The target was a winged helix DNA-binding domain-containing protein from Porphyromonas, and the sequence used may represent a single domain of it.

Target sequence: MLEPLNPLFMSELRLAIMSILIAVEEADFLYIKEQTGATAGNISVQLDKLSSAGYIEIEKGFSGKRTRTTCRVTEEGSRAFQAHFEVLKTYFDTGSK

The site was mainly helical, with contributions from loops and a strand. The binder was an antibody Fv, whose heavy- and light-chain residues are prefixed H: and L: and numbered sequentially along each chain. Residues without a prefix belong to the target.

Starting design: VH: QVQLQESGAEVMKPGASVKISCKATGYTLTEYIMEWMKQRPGGGLEYIGEIDLSDGEAYYNEKFKGKATFTADTSSNTAYMQLSSLTSEDSAVYYCARHLLFGTYWGQGTTLTVSS VL: DIELTQSPATLSVTPGDSVSLSCRASQSVFDDLHWYQQKSHEPPRLLIKYADELMSGIPSRFSGSGSGTDFTLSINSVETEDFGMYFCGQSYGGPWTFGGGTKLEIK

Predicted structure:
């Protein structure tokens, strides 16, 4: 029986954000915006959701006169993403080449 | 203490343009994204879009492209929304907000009435 | 766009009654559904985010439930300050969208 996918990663933008943070371990808001092409408001909302789940840590500070938000994947977030990917693989096995 | 103060109510004729202001106090406007919402009589709420005031980058909901234009004056810590080619369907209360979905800071609303 | 349909449009109750307000989405929004209260001449106020997370400072008589397409805001023992408009809003996909609202009024 197929396991359910993690609902947090069923949002395309949340999946993209986690994929970025898994790859680079830490990124600032501007980098995430550039890589995803999403609006700043939508990124902010999805970062809030991932942080509330314990999957990322958010640090706010300054770079010059501009605010800077830096995000880092947590150990829990990395494990949840890996688990989601393993479940997703089983879905593709039913239709894979 | 953070406050967003919008400009007063407007009565406009069809075809005109109007500029609604949103003055921020208690924080520097360029530190946060400003978002705008429309609320028609009867409670219908619509997200208009947002502007990142650090660089002026704006996003508009497709329904409002060509209708709304966001600007700001950082020296007065004030954001603006201009609505063009007004029709009766533009009659509504317009809000500015810092973090529309989850923020605690909203302007008091600007009532726009468009009538001939 | 994801459409949110709220029901009923108006709910007339006496203080002390317990009530439930419905919000239905045109497609699954998982738990990316939020509830707002709006009193006369005021901007909306966030009550609950992500279907069931009560915001700090909101009385515990408010609660949310549901996932996917069917969501409920419950108020146990309505108080006089609870009368007003209630909206749901979604942040899952497309532009953010909101329901048409439910008016909670005194009977």
């Amino acid at each position: 029986m197929l396991e359910p996918l993690n609902p947090l990663f069923m949002s395309e933008l949340r999946l993209a954000i986690m994929s970025i943070l898994i790859a680079v371990e830490e990124a600032d808001f501007l980098y995430i915006k550039e890589q995803t092409g999403a609006t700043a408001g939508n990124i902010s909302v999805q970062l809030d959701k991932l942080s509330s789940a314990g999957y990322i840590e958010i640090e706010k500070g300054f770079s010059g006169k501009r605010t800077r938000t830096t995000c880092r994947v947590t150990e829990e977030g990395s494990r949840a993403f890996q688990a989601h990917f393993e479940v997703l693989k089983t879905y593709f096995d039913t239709g894979s080449k | 203490q953070v406050q967003l103060q919008e400009s007063g109510a407007e009565v406009m004729k069809p075809g005109a343009s109007v500029k609604i202001s949103c003055k921020a106090t208690g924080y520097t406007l360029t530190e946060y994204i400003m978002e705008w919402m429309k609320q028609r009589p009867g409670g219908g709420l619509e997200y208009i879009g947002e502007i990142d005031l650090s660089d002026g980058e704006a996003y508009y909901n497709e329904k409002f492209k060509g209708k709304a234009t966001f600007t700001a004056d950082t020296s007065s810590n004030t954001a603006y929304m201009q609505l063009s080619s007004l029709t009766s369907e533009d009659s509504a209360v317009y809000y500015c907000a810092r973090h529309l979905l989850f923020g605690t800071y909203w302007g008091q609303g600007t009532t726009l009435t468009v009538s001939s | 766009d994801i459409e949110l349909t709220q029901s009923p449009a108006t709910l007339s109750v006496t203080p002390g009654d317990s009530v439930s307000l419905s919000c239905r989405a045109s497609q699954s929004v998982f738990d990316d559904l939020h509830w707002y209260q709006q009193k006369s001449h005021e901007p909306p106020r966030l009550l609950i985010k992500y279907a069931d997370e009560l915001m700090s400072g909101i009385p515990s008589r408010f609660s949310g439930s549901g996932s996917g397409t069917d969501f409920t805001l419950s108020i146990n023992s309505v108080e006089t300050e609870d009368f007003g408009m209630y909206f749901c809003g979604q942040s899952y996909g497309g532009p953010w969208t909101f329901g048409g609202g439910t008016k909670l009024e005194i009977k």

In the starting model, the heavy chain faced Lys33, the stretch from Thr39 to Gly41, and Thr67 on the strand. The light chain covered Pro7, Met10, Ser11 and Arg14, and both chains met the helix bearing Val45, Asp48 and Lys49. All structures and binding outcomes described here were computed, and none was measured experimentally. Each variant was built from and compared with the reference, the best design up to that point.

## Variant 1: H:His99

With arginine in place of H:His99 in CDR-H3, the variant was expected to be a weaker binder. The histidine had only grazed Ser44, and the variant could not be placed on the target with confidence. A long, charged side chain may have been hard to accommodate, although the slight original contact did not establish a cause. The mutation was discarded.

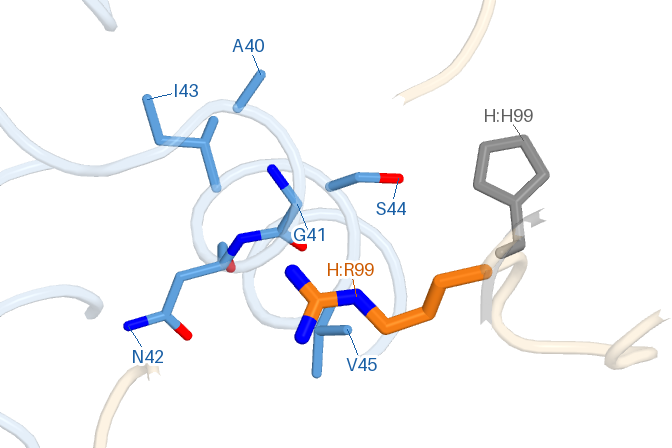
Arginine in place of H:His99 beside Ala40 to Val45, with the variant overlaid on the reference pose (old side chain gray, new one orange, target residues blue). Each close-up shows one of several predicted models, with close polar atoms joined by dashes; a bond that most other predictions lack is treated as absent in the text.

## Variant 2: L:Gly94

Methionine in place of L:Gly94 in CDR-L3 gave what was expected to be a much stronger binder. The glycine had made no consistent contact, whereas the methionine packed against Asn42, suggesting that its flexible, nonpolar side chain filled unused space.

Elsewhere, salt bridges formed from H:Asp55 to Lys33 and from L:Asp32 to Lys49. H:Ile33 lost its packing on Ala40, L:Trp96 its packing on Gly41, and L:Tyr50 its hydrogen bond to the Val45 backbone. The benefit may therefore have included a resettling of the wider interface. This variant became the reference.

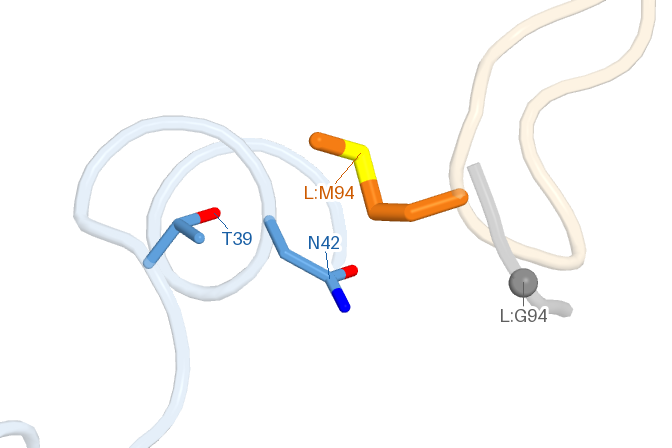
Methionine in place of L:Gly94, shown with Thr39 and Asn42.

## Variant 3: L:Ser91

A much weaker binder was expected from glycine in place of L:Ser91 in CDR-L3. Both residues made a backbone hydrogen bond to Gln46, so the contacts did not explain the decline. Glycine allows more backbone freedom and may have loosened the loop. The serine was retained.

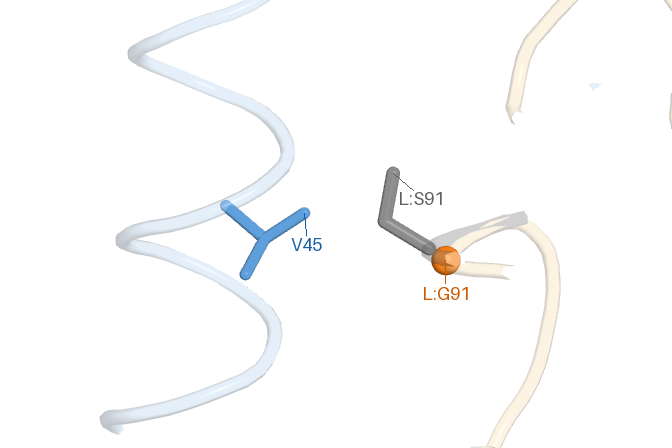
Glycine in place of L:Ser91, shown with Val45.

## Variant 4: H:Tyr59

Aspartate in place of H:Tyr59 in CDR-H2 left predicted binding essentially unchanged. The aspartate packed against Thr39 as the tyrosine had, and H:Glu50 gained a hydrogen bond to the same threonine. An aromatic ring thus appeared dispensable here, but the exchange brought no clear advantage and was not adopted.

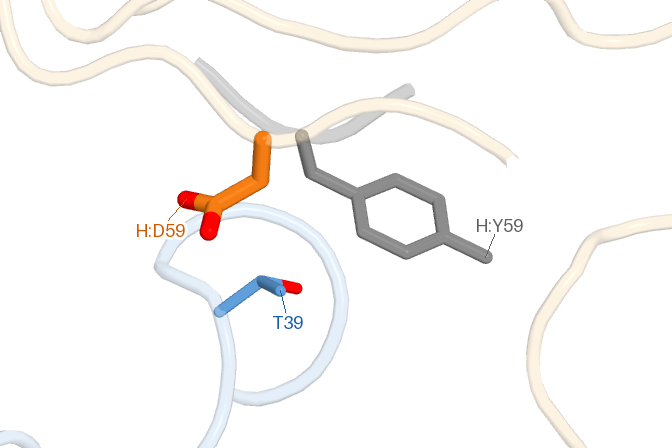
Aspartate in place of H:Tyr59, shown with Thr39.

## Variant 5: L:Phe30

The variant with aspartate in place of L:Phe30 in CDR-L1 was expected to be a weaker binder. The phenylalanine had lain against both Pro7 and Met10, while the aspartate reached only Pro7. A short, charged side chain probably made a poor cover for this hydrophobic patch, and the phenylalanine was kept.

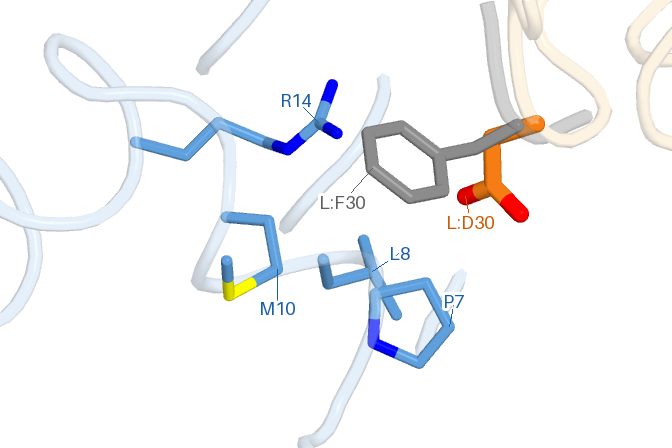
Aspartate in place of L:Phe30, shown with Pro7, Leu8, Met10 and Arg14.

## Variant 6: H:Glu31

With aspartate in place of H:Glu31 in CDR-H1, the design was expected to bind about as well as the reference. The glutamate's backbone had hydrogen-bonded to Thr67 in the starting model, but in the reference it merely brushed that residue, as did the aspartate. Shortening a peripheral side chain while keeping its charge apparently mattered little. The reference stayed the same.

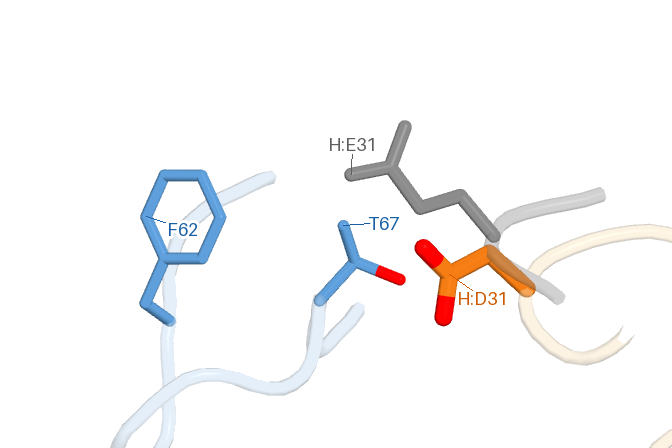
Aspartate in place of H:Glu31, shown with Phe62 and Thr67.

## Variant 7: H:Glu50, L:Asp31 and L:Lys49

This variant combined aspartate in place of H:Glu50 in CDR-H2, alanine in place of L:Asp31 in CDR-L1 and leucine in place of the framework residue L:Lys49. It was expected to be a much weaker binder, and no reliable arrangement of the complex emerged.

In the reference, H:Glu50 hydrogen-bonded to the backbone of Ala40 and Gly41, L:Asp31 formed a salt bridge with the target's Lys49, and L:Lys49 formed one with Asp48. The mutations shortened the first side chain and removed the charges of the others. Any of these could have contributed, and none was carried forward.

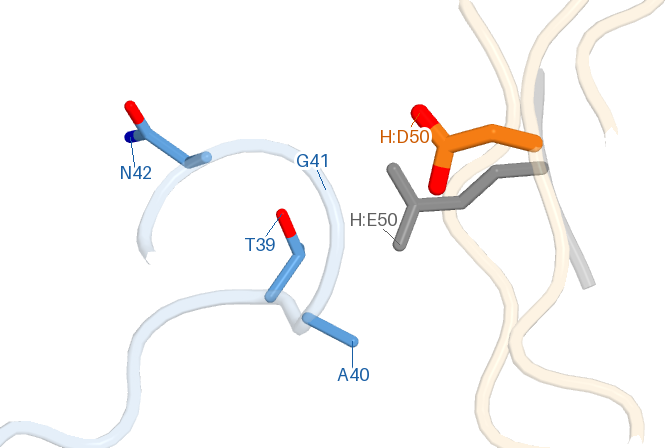
Aspartate in place of H:Glu50 beside Thr39 to Asn42, with the variant overlaid on the reference pose.

## Variant 8: H:Glu50

Serine in place of H:Glu50 was expected to make the Fv a much weaker binder. The glutamate had reached the backbone of Ala40 and Gly41, whereas the serine variant had no dependable binding geometry. Backbone NH groups near the start of a helix are good partners for a carboxylate, and a short, neutral hydroxyl side chain probably could not substitute. The glutamate was retained.

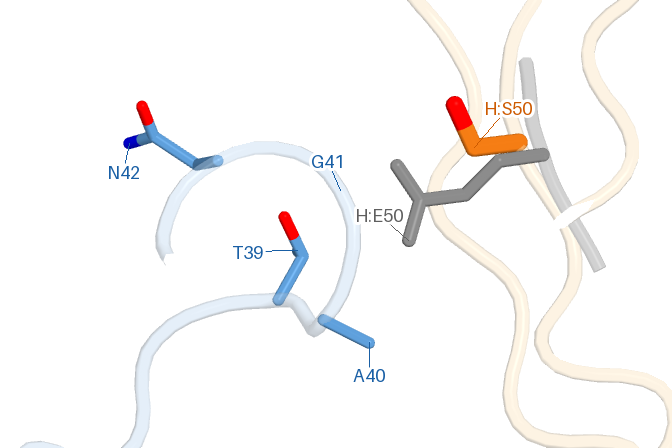
Serine in place of H:Glu50, shown with Thr39, Ala40, Gly41 and Asn42.

## Variant 9: H:Glu31, H:Glu50 and L:Lys49

Serine in place of H:Glu31, asparagine in place of H:Glu50 and tyrosine in place of L:Lys49 together gave what was expected to be a much weaker binder. Its position on the target was uncertain. H:Glu31 had made only marginal contact with Thr67, but the other mutations removed the carboxylate facing Ala40 and Gly41 and the positive charge paired with Asp48. These were the more plausible causes, though this variant could not separate them. The set was discarded.

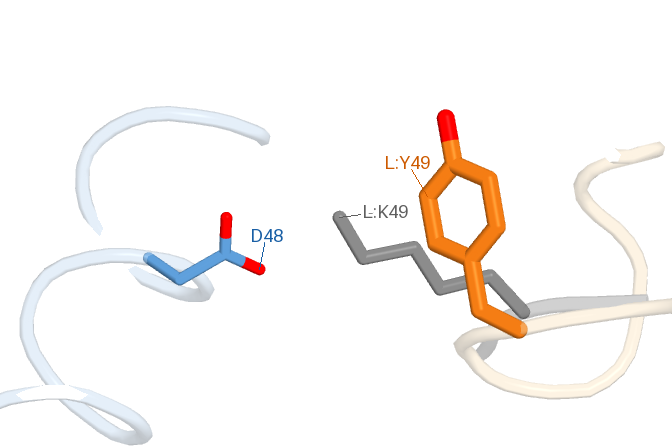
Tyrosine in place of L:Lys49 beside Asp48, with the variant overlaid on the reference pose.

## Variant 10: H:Glu57, L:Phe30 and L:Asp32

A much weaker binder was expected from aspartate in place of H:Glu57 in CDR-H2, together with methionine in place of L:Phe30 and serine in place of L:Asp32 in CDR-L1. The complex could not be modelled with confidence.

H:Glu57 had paired with Lys33, L:Phe30 had covered Pro7 and Met10, and L:Asp32 had bridged Arg14 and Lys49. Removing the charge between those basic residues may have been costly, but the shorter acid and the loss of the ring could also have mattered. The reference was unchanged.

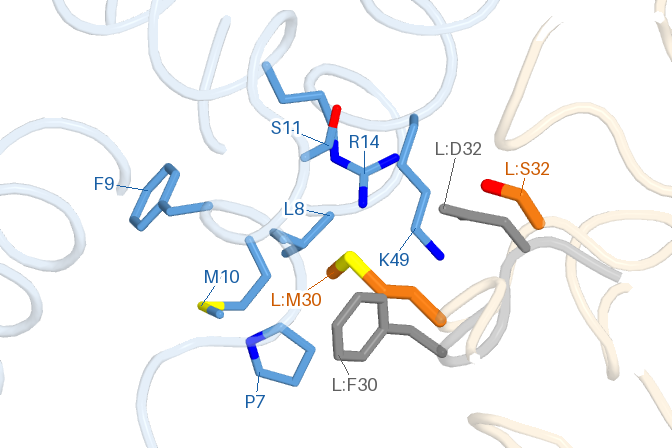
Methionine in place of L:Phe30 and serine in place of L:Asp32 beside Pro7 to Ser11, Arg14 and Lys49, with the variant overlaid on the reference pose.

## Variant 11: L:Tyr92

With phenylalanine in place of L:Tyr92 in CDR-L3, the Fv was expected to be a stronger binder. The tyrosine packed on Ser11 in the reference but no longer made its initial hydrogen bond to the Met10 backbone. The phenylalanine packed against both Ser11 and Met10. Removing a hydroxyl with no target partner probably let the ring settle against the nonpolar methionine. This variant became the reference.

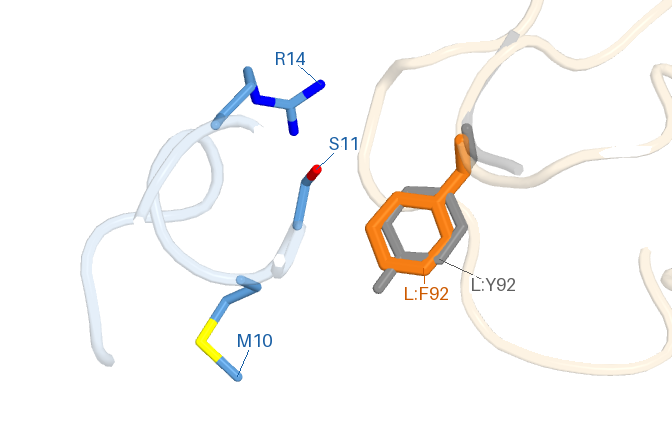
Phenylalanine in place of L:Tyr92, shown with Met10, Ser11 and Arg14.

## Variant 12: H:Phe102

Asparagine in place of H:Phe102 in CDR-H3 produced what was expected to be a weaker binder. The ring had rested on Val45 and Asp48, whereas the asparagine made no lasting contact with the target. H:Ile33 regained its packing on Ala40, but this apparently did not compensate for uncovering the helix face. The phenylalanine was kept.

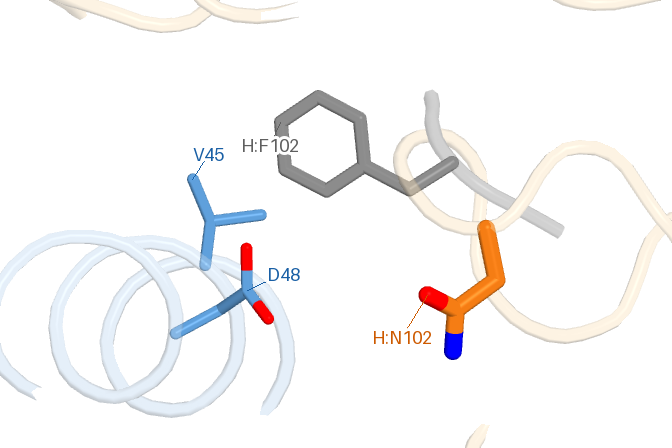
Asparagine in place of H:Phe102, shown with Val45 and Asp48.

## Variant 13: H:Glu31, H:Ser54 and L:Tyr50

The variant carrying arginine in place of H:Glu31, methionine in place of H:Ser54 in CDR-H2 and proline in place of L:Tyr50 in CDR-L2 was expected to be a much weaker binder. The arginine and methionine packed on Thr67 and Arg66, respectively, where their predecessors had made only glancing contact. The tyrosine, however, had hydrogen-bonded to Asp48 and the Lys49 backbone and packed against Lys49, which the proline scarcely reached.

L:Asp31 also lost its salt bridge to Lys49 and gained packing on Pro7, while L:Ser91 formed hydrogen bonds to Lys49. The proline was a plausible cause of the decline, although it was not tested alone. None of the mutations was kept.

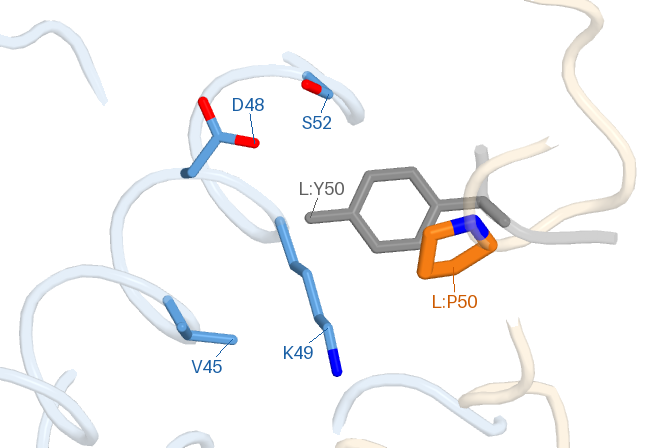
Proline in place of L:Tyr50, shown with Val45, Asp48, Lys49 and Ser52.

## Variant 14: H:Glu50

Asparagine in place of H:Glu50, now as the sole mutation, was expected to yield a much weaker binder. The glutamate's hydrogen bonds to the Ala40 and Gly41 backbone gave way to a complex with no well-defined pose. Asparagine can form hydrogen bonds but is shorter and uncharged, suggesting that polarity alone was insufficient. This mutation could by itself have accounted for the result of variant 9, and it was not adopted.

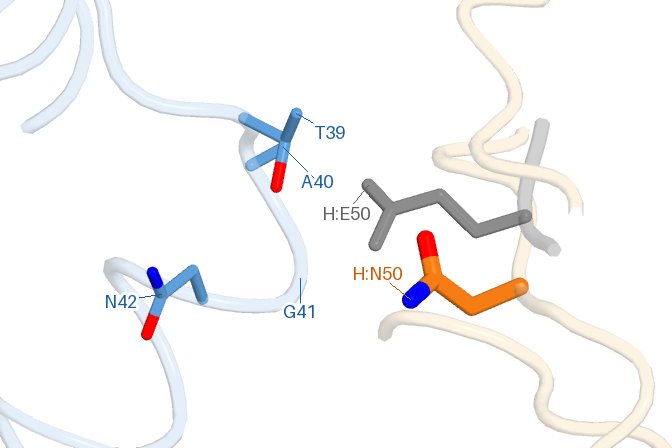
Asparagine in place of H:Glu50, shown with Thr39, Ala40, Gly41 and Asn42.

## Variant 15: H:Glu50

With leucine in place of H:Glu50, the design was expected to be a much weaker binder. The leucine only skimmed Thr39 and Gly41, and its side chain could not hydrogen-bond to the target backbone. Farther away, L:Asp32 lost its salt bridge to Lys49 and L:Phe92 its packing on Met10. Nonpolar bulk thus seemed no substitute for the carboxylate, which may have helped to position the whole Fv. The glutamate remained.

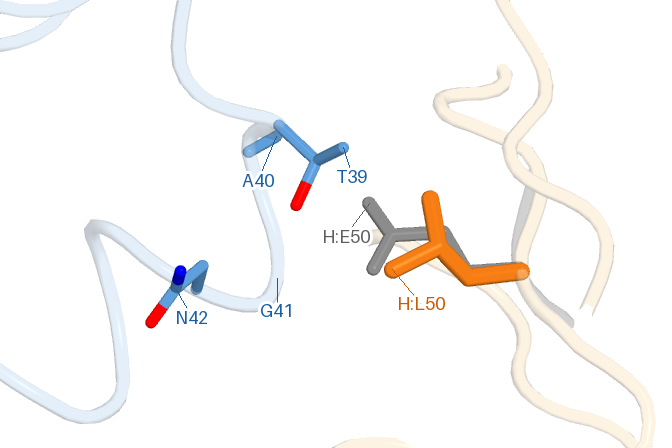
Leucine in place of H:Glu50, shown with Thr39, Ala40, Gly41 and Asn42.

## Variant 16: H:Glu31, H:Ile33 and H:Leu101

Aspartate in place of H:Glu31 and serine in place of H:Ile33 in CDR-H1, with isoleucine in place of H:Leu101 in CDR-H3, gave what was expected to be a stronger binder. The aspartate packed on Thr67, which the glutamate had only brushed. The serine stayed in faint contact with Ala40 and Gly41, and the new isoleucine preserved the leucine's packing on Val45. H:Glu50 gained a hydrogen bond to Thr39.

The mutations may have allowed a closer fit, but none could be credited individually. The aspartate alone had made little difference in variant 6, as had the same Thr39 bond when it appeared in variant 4. All three mutations entered the reference.

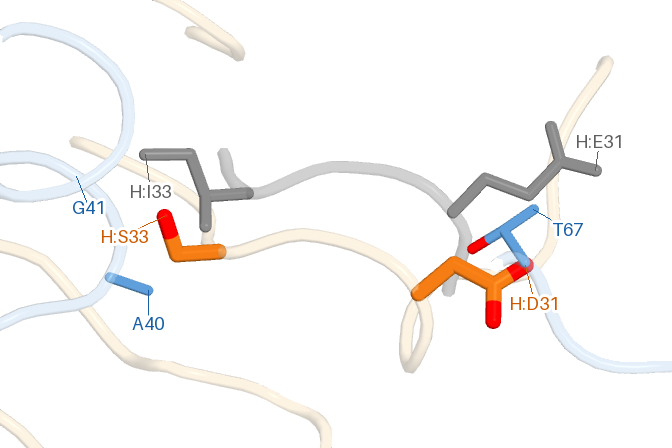
Serine in place of H:Ile33 and aspartate in place of H:Glu31, shown with Ala40, Gly41 and Thr67.

## Final design

Variant 16 was the best design overall, carrying H:Asp31, H:Ser33, H:Ile101, L:Phe92 and L:Met94. Its interface was modelled with confidence, and it was expected to be a much stronger binder than the starting design.

Final sequence: VH: QVQLQESGAEVMKPGASVKISCKATGYTLTDYSMEWMKQRPGGGLEYIGEIDLSDGEAYYNEKFKGKATFTADTSSNTAYMQLSSLTSEDSAVYYCARHLIFGTYWGQGTTLTVSS VL: DIELTQSPATLSVTPGDSVSLSCRASQSVFDDLHWYQQKSHEPPRLLIKYADELMSGIPSRFSGSGSGTDFTLSINSVETEDFGMYFCGQSFGMPWTFGGGTKLEIK

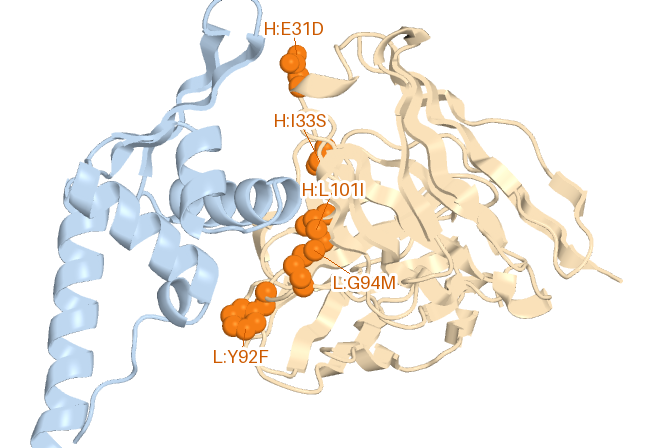
The whole final complex, with the target in pale blue, the binder in pale orange and the side chains that differ from the start as orange spheres.

## What the predictions favored

The clearest preference was for glutamate at H:50, which in the final model hydrogen-bonded to Thr39 and the Gly41 backbone. Serine, asparagine and leucine each sharply weakened predicted binding, pointing to a need for charge, reach or both. Aspartate was tried only in combination.

The predictions also favored aromatic or hydrophobic cover: L:Phe30 over Pro7 and Met10, L:Phe92 over Met10 and Ser11, L:Met94 against Asn42, and H:Phe102 over Val45 and Asp48. H:Ile101 and L:Trp96 added packing on Val45.

Complementary charges surrounded this packing. H:Asp52, H:Asp55 and H:Glu57 faced Lys33, L:Asp31 and L:Asp32 faced Lys49, and L:Asp32 also reached Arg14. L:Lys49 and the hydrogen-bonding L:Tyr50 engaged Asp48. Variants that altered several of these residues fared poorly, although their separate contributions were not resolved.

Either acid was tolerated at H:31, and either tyrosine or aspartate at H:59. The predictions argued against replacing H:Glu50, putting small polar residues at L:30 or H:102, and introducing glycine at L:91 or arginine at H:99.